# Substitutions in a minibinder against a Micrococcaceae HPt domain

The surface covered by the binder was a largely helical face of an HPt domain-containing protein from Micrococcaceae, with hydrophobic side chains bordered by acidic and basic ones. The 74-residue minibinder met it mainly through its first and third helices.

Target sequence: MPLVDAAVLEELEDELAGSGLAQRFARDYAAMWDQRCARLAAAVNSRDIESALDAAISLKISSAMVGGVRLAKLAELLETLIRQGEFGQGQVLMERVTQDGGQTVSELQSTYILKNG

Starting binder: SNLQSSNMSDEEIIEFLREIMKKVAEKFRAGTFTEEDLESFKEELREGIPFSELVFMMISFITMIYLEYVRRQQ

In silico complex, binder last:
Amino acid sequence: MPLVDAAVLEELEDELAGSGLAQRFARDYAAMWDQRCARLAAAVNSRDIESALDAAISLKISSAMVGGVRLAKLAELLETLIRQGEFGQGQVLMERVTQDGGQTVSELQSTYILKNG
Amino acid sequence: SNLQSSNMSDEEIIEFLREIMKKVAEKFRAGTFTEEDLESFKEELREGIPFSELVFMMISFITMIYLEYVRRQQ
């Protein structure tokens, strides 16, 4: 499975008449990654179900919207673990979320946000 | 039940967002995007999505679309 499905942002850009707004959306997503990852990790570590669900579901859906299909699936798995009260497994999964999230941001930056216009 | 109707599934939230983005994009393309439309879209997002980070991101994005629209009208 690819980290990023480029068709997602390409279709959004087409809907916005090639304006560059989908690129700006992806840039903002990437810029917020460190903060979102830290918030999610803190909520999982503190076993705060409501905060952890908010952060995990927000990550799942926002990742889907930028085409981050692998990260979206990891966030879905994390959501399942949080709903089951499996915070220990959630903490372990956060290592992969952090790694794949960083890779997703790097791929967005290198292939979409920063590609030499 | 009321609980189920007030807590949309993730798939329902994604579809809800796609429909709002379709409406926003249509306003942008058609040249009919008003400030009242922007505030209505913001209210729809706040009322329809219980996830604060997601709502913030989407409101920021539709505001950016509106501001670009306004810039192009000048």

All structures and effects described here were computed by prediction rather than measured. Each candidate was made from, and compared with, the best design so far, called the incumbent.

1. M57F was predicted to bind more tightly. In the binder's third helix, Met57 had touched the target's Phe25 and Ser62; phenylalanine kept both and also reached Tyr29 and Met32. The ring probably filled this aromatic, nonpolar patch more completely. This candidate became the incumbent.

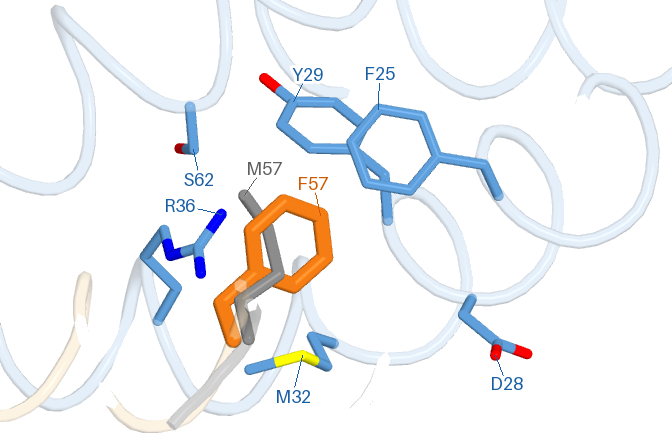
M57F, with the old side chain in gray, the new in orange, and target residues including Phe25, Tyr29, Met32 and Ser62 in blue. The close-ups each come from a single predicted structure, whose polar contacts are dashed; the text goes by what most predictions agree on, which may be fewer bonds.

2. L54Y+E68Y ranked lower and was dropped. In the third helix, Tyr54 retained leucine's contacts with the target's Ser58 and Ile61, while Tyr68 lost glutamate's contact with target Leu21 and its salt bridge to Arg24. Either added bulk or the lost charge pair could have been responsible.

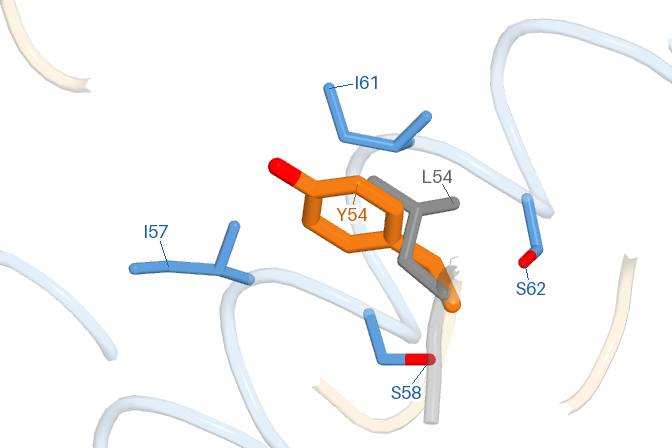
L54Y beside the target's Ile57, Ser58, Ile61 and Ser62.

3. F51S+S52P ranked about level, so the incumbent stayed. Loop residue 51 exchanged packing against the target's Asp54 and Ile57 for a hydrogen bond to Asp54. Proline, at the start of the third helix, gave up Ser52's hydrogen bonds to that same aspartate.

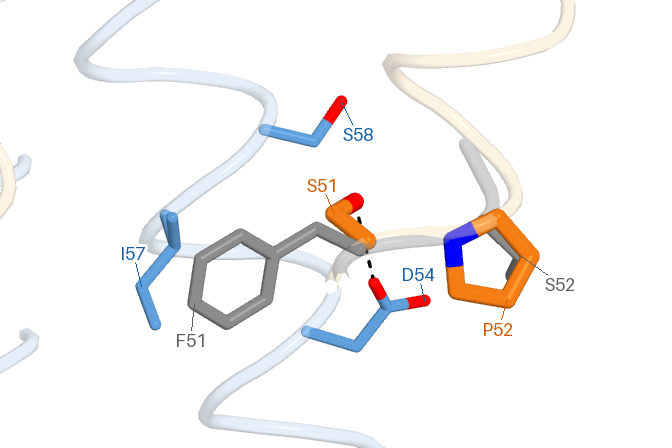
F51S+S52P with the target's Asp54, Ile57 and Ser58.

4. D10E+L17E was predicted to be harmless, but brought no gain and was not kept. In the first helix, the longer Glu10 preserved the salt bridge to target Lys60 and added one to Arg83, while Glu17 touched target Met65 as leucine had. An extra salt bridge may be worth little where water competes for the charges, or the substitutions may have offset each other.

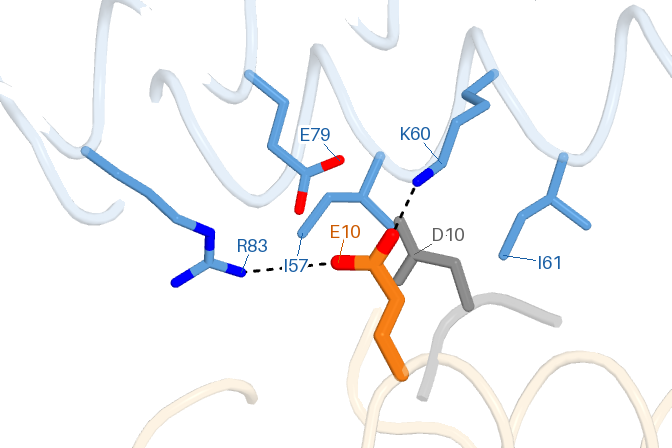
D10E near the target's Ile57, Lys60, Glu79 and Arg83.

5. L17R was predicted to bind far more weakly and was rejected. Arginine still met the target's Met65, but binder Asp10 lost packing against target Lys60, as did binder Glu53 against target Arg36 and Arg39. Since glutamate had been tolerated here alongside D10E, positive charge or greater length seemed a likelier cause than polarity alone.

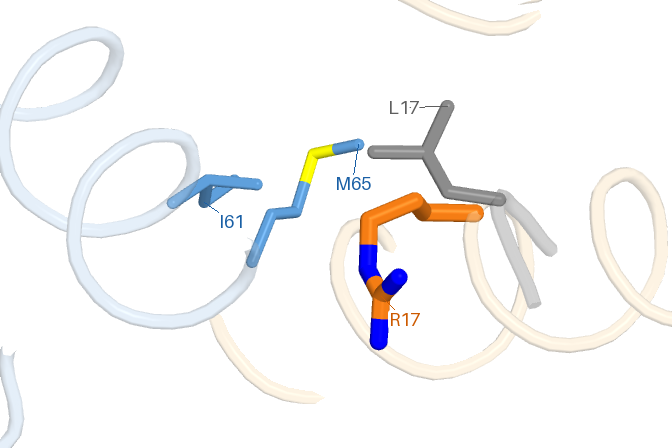
L17R with the target's Ile61 and Met65.

6. D10Y+F51M was predicted to be harmful and was discarded. Tyr10 still lay against the target's Lys60 and Ile61 but could not form aspartate's salt bridge, whereas Met51 kept phenylalanine's partners. The missing charge was a plausible cause, though neither substitution was tested alone.

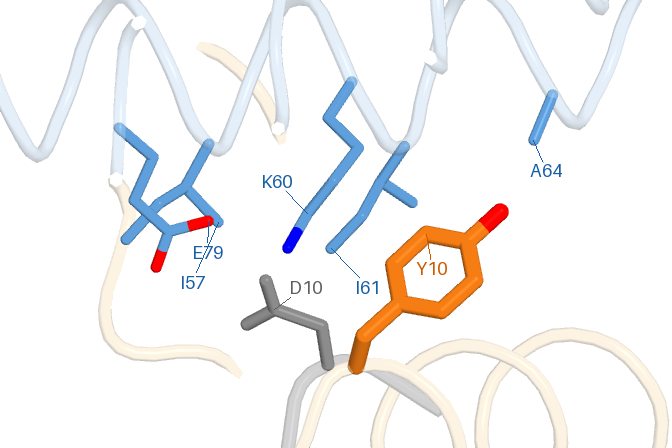
D10Y among target residues including Lys60, Ile61 and Glu79.

7. I13V left the ranking essentially unchanged and was not adopted. Valine, one carbon smaller, still reached the target's Ile61 from the first helix, suggesting that the extra carbon contributed little.

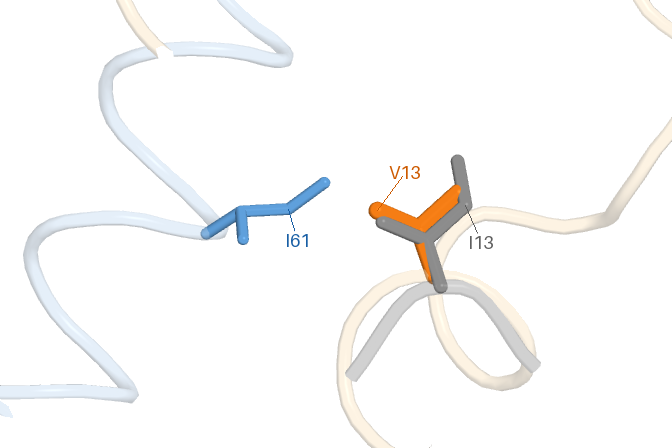
I13V beside the target's Ile61.

8. With A25K, the candidate was predicted to bind worse, and alanine stayed. This first-helix position already touched the target's Glu15, and lysine added a salt bridge to it. However, binder Leu17 and Phe28 lost contact with target Met65 and Ser19, respectively. Accommodating the long side chain may have cost more than the charge pair returned.

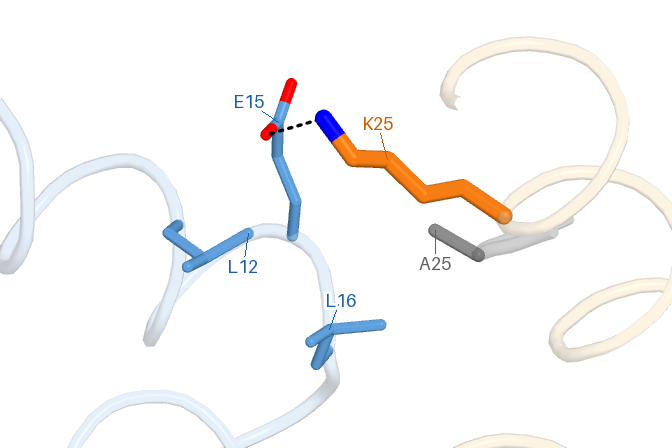
A25K with the target's Leu12, Glu15 and Leu16.

9. L54F ranked below the incumbent and was set aside. Phenylalanine kept the target's Ile61 and reached Ser62, but lost leucine's packing and backbone hydrogen bond with Ser58. Binder Phe57 also parted from target Ser62. Together with candidate 2, this suggested that an aromatic ring was too bulky here.

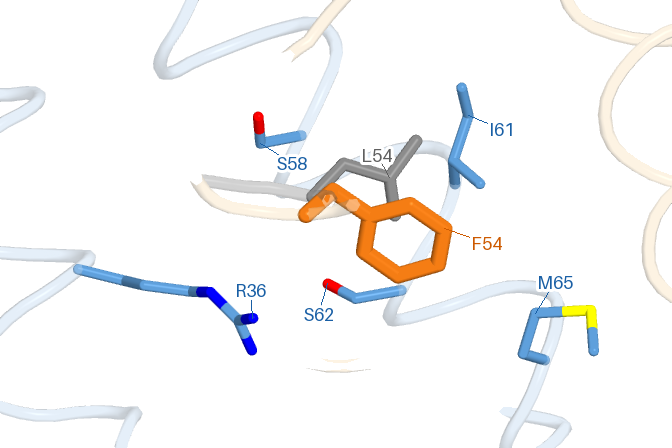
L54F amid target residues including Ser58, Ile61 and Ser62.

10. S52P alone was predicted to bind better and was carried forward. Serine's hydrogen bonds to the target's Asp54 gave way to a glancing contact, so the local contacts did not explain the gain. Proline restricts the backbone and often suits the start of a helix, which may have helped position the third helix. Comparison with candidate 3 implied that F51S had cancelled this benefit.

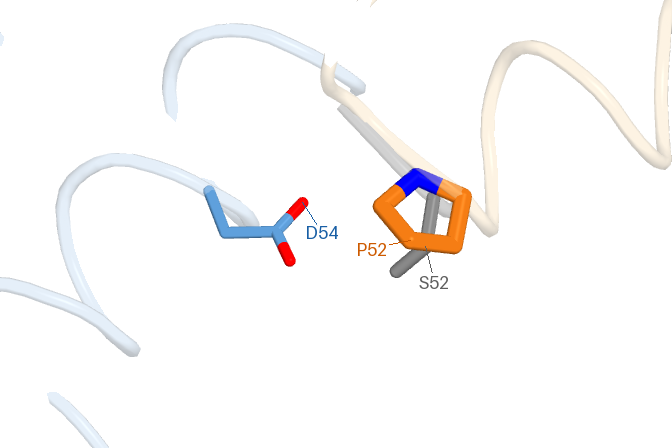
S52P next to the target's Asp54.

11. F61Y+M64H ranked higher and became the incumbent. In the third helix, Phe61 had contacted the target's Leu12, Leu21 and Phe25; tyrosine lay against Arg24 and Phe25 and hydrogen-bonded to the Leu21 backbone. Binder His64 traded methionine's contacts with target Leu21 and Arg24 for a hydrogen bond to Asp28. The binder also shifted, and its Arg18 gained a salt bridge to target Glu15. Polar rings may suit this border of the hydrophobic patch, but neither substitution could be credited separately.

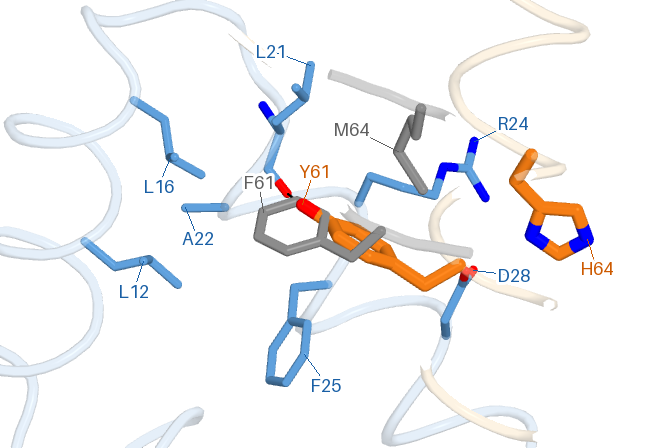
F61Y+M64H with target residues including Leu21, Arg24, Phe25 and Asp28.

12. F51I was predicted to bind about as well as the incumbent, which remained. In the loop, phenylalanine had been touching the target's Ile57, and isoleucine added Asp54 and Ser58. Extra nonpolar contact with these polar residues apparently offered little.

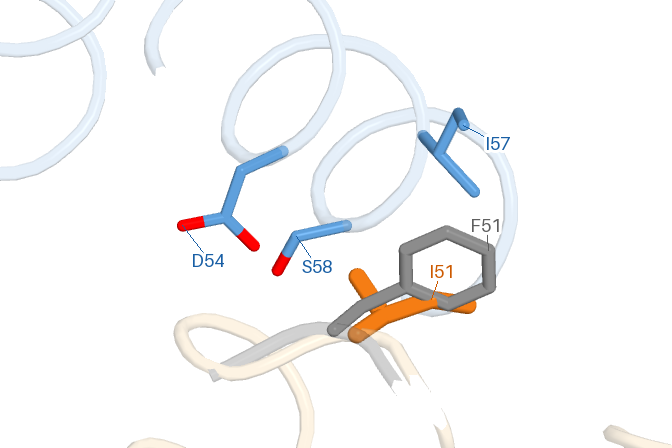
F51I beside the target's Asp54, Ile57 and Ser58.

13. R29S+E53D made no appreciable difference to the ranking and was not retained. In the first helix, Ser29 lost arginine's contact with target Ala17 and only grazed Ser19. In the third, the shorter Asp53 kept the salt bridge to target Arg39 but lost that to Arg36, which therefore seemed dispensable in this combination.

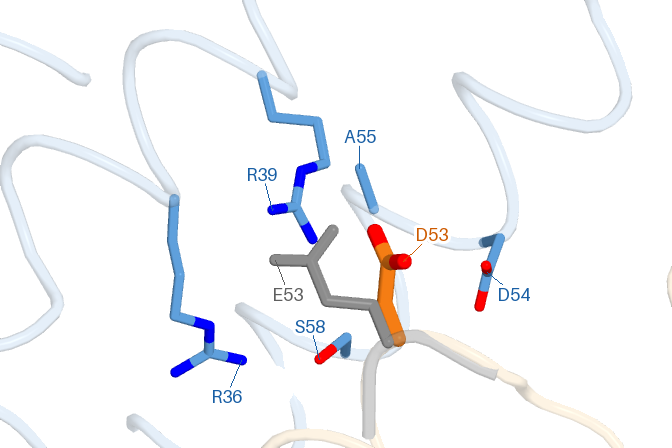
E53D near target residues including Arg36, Arg39 and Asp54.

14. I13V, tried on the newer incumbent, was again predicted to be harmless and again not kept. Contact with the target's Ile61 persisted, so the smaller side chain appeared sufficient in the shifted arrangement too.

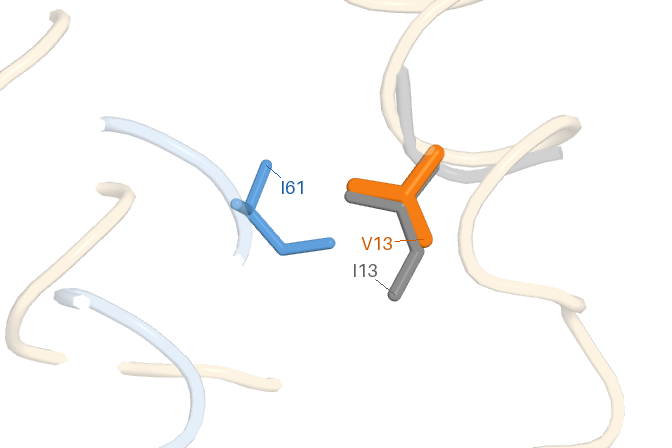
I13V and the target's Ile61.

15. I65V ranked alongside the incumbent without replacing it. Both branched side chains reached the target's Leu21 from the third helix, which probably explained the tolerance.

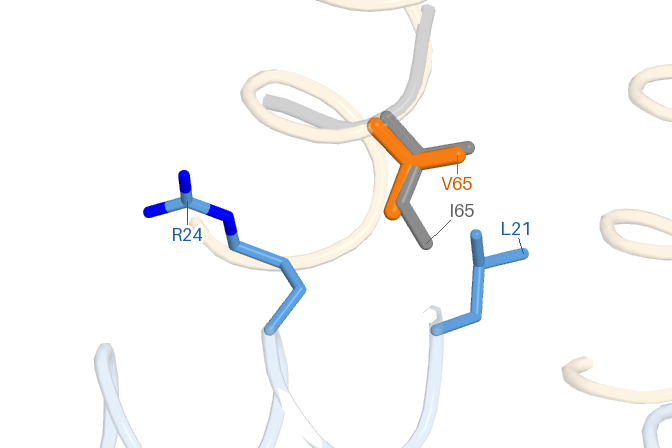
I65V with the target's Leu21 and Arg24.

16. For E43R+F51Y, predicted binding was about the same, and neither substitution was kept. Position 43, in the second helix, had no lasting target contact with either charge. Tyr51 met the target's Ile57 as phenylalanine had, and its hydroxyl found no target partner.

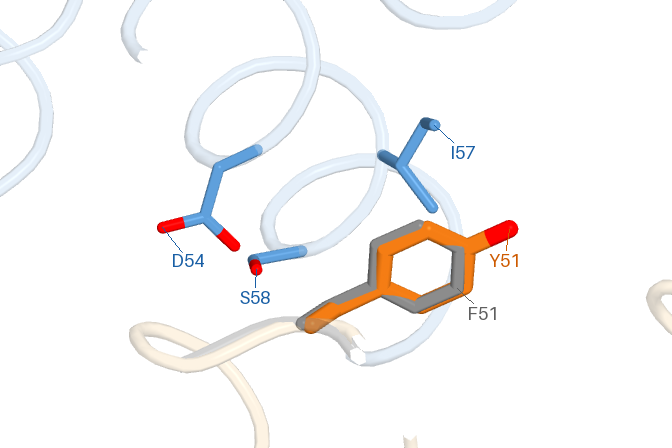
F51Y near the target's Asp54, Ile57 and Ser58.

17. I14R+F56I was predicted to be neither helpful nor harmful, leaving the incumbent in place. In the first helix, Arg14 preserved contacts with the target's Ile61 and Met65, perhaps through its hydrocarbon stem. In the third, Ile56 lost phenylalanine's contact with target Met32. Binder Arg18 also lost its salt bridge to target Glu15, with no evident net cost.

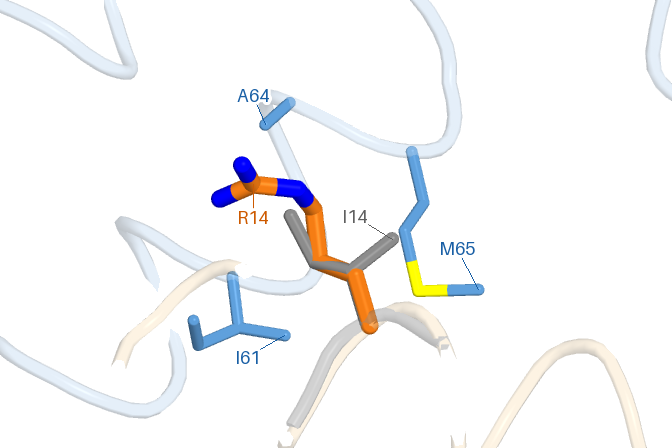
I14R beside the target's Ile61, Ala64 and Met65.

18. I13Y ranked about the same and was not adopted. Tyrosine maintained contact with the target's Ile61, which binder Asp10 and Ile14 lost and binder Phe51 gained. The larger ring seemed to redistribute packing without improving it.

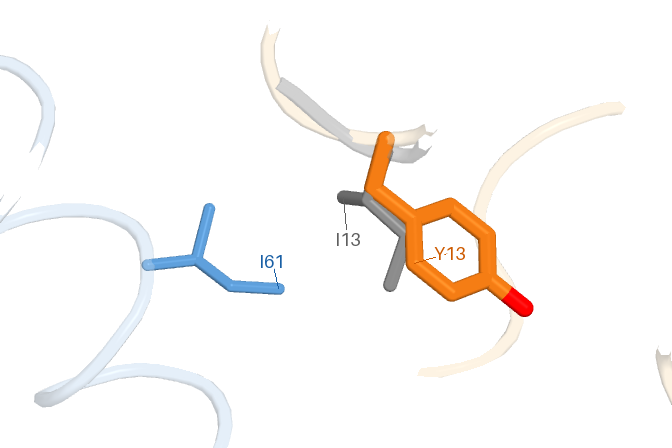
I13Y with the target's Ile61.

The best design overall was candidate 11, carrying S52P+M57F+F61Y+M64H. It ranked far higher than the starting binder, and its interface was predicted with confidence.

Final binder: SNLQSSNMSDEEIIEFLREIMKKVAEKFRAGTFTEEDLESFKEELREGIPFPELVFFMISYITHIYLEYVRRQQ

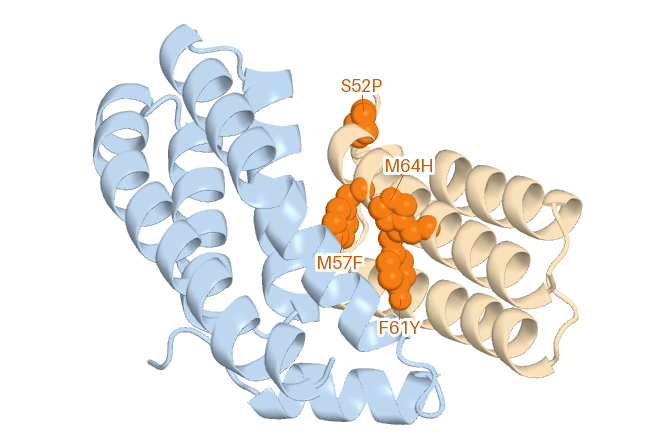
The final complex, with the target in pale blue, the binder in pale orange, and side chains that differ from the start as orange spheres.

The predictions favored an interface built around the binder's third helix: proline at its start at 52, leucine at 54 against the target's Ser58 and Ile61, and phenylalanine at 57 against the target's Phe25, Tyr29 and Met32. Binder Tyr61 and His64 were favored as a pair, offering hydrogen bonds to the target's Leu21 backbone and Asp28. An acidic residue at 53 paired with target Arg39, and a sizeable nonpolar or aromatic residue at loop position 51 covered target Ile57.

In the first helix, the predictions were consistent with keeping an acid at 10 facing target Lys60, with positions 13, 14 and 17 covering target Ile61 and Met65. Binder positions 13 and 65 tolerated changes in size. The changes to avoid were arginine at 17 above all, lysine at 25 and aromatic bulk at 54. Replacing the acids at 10 or 68 with tyrosine was also suspect, though tested only in pairs. Overall, the predictions favored side chains that fitted the surrounding packing, and an added salt bridge was no guarantee of a higher rank.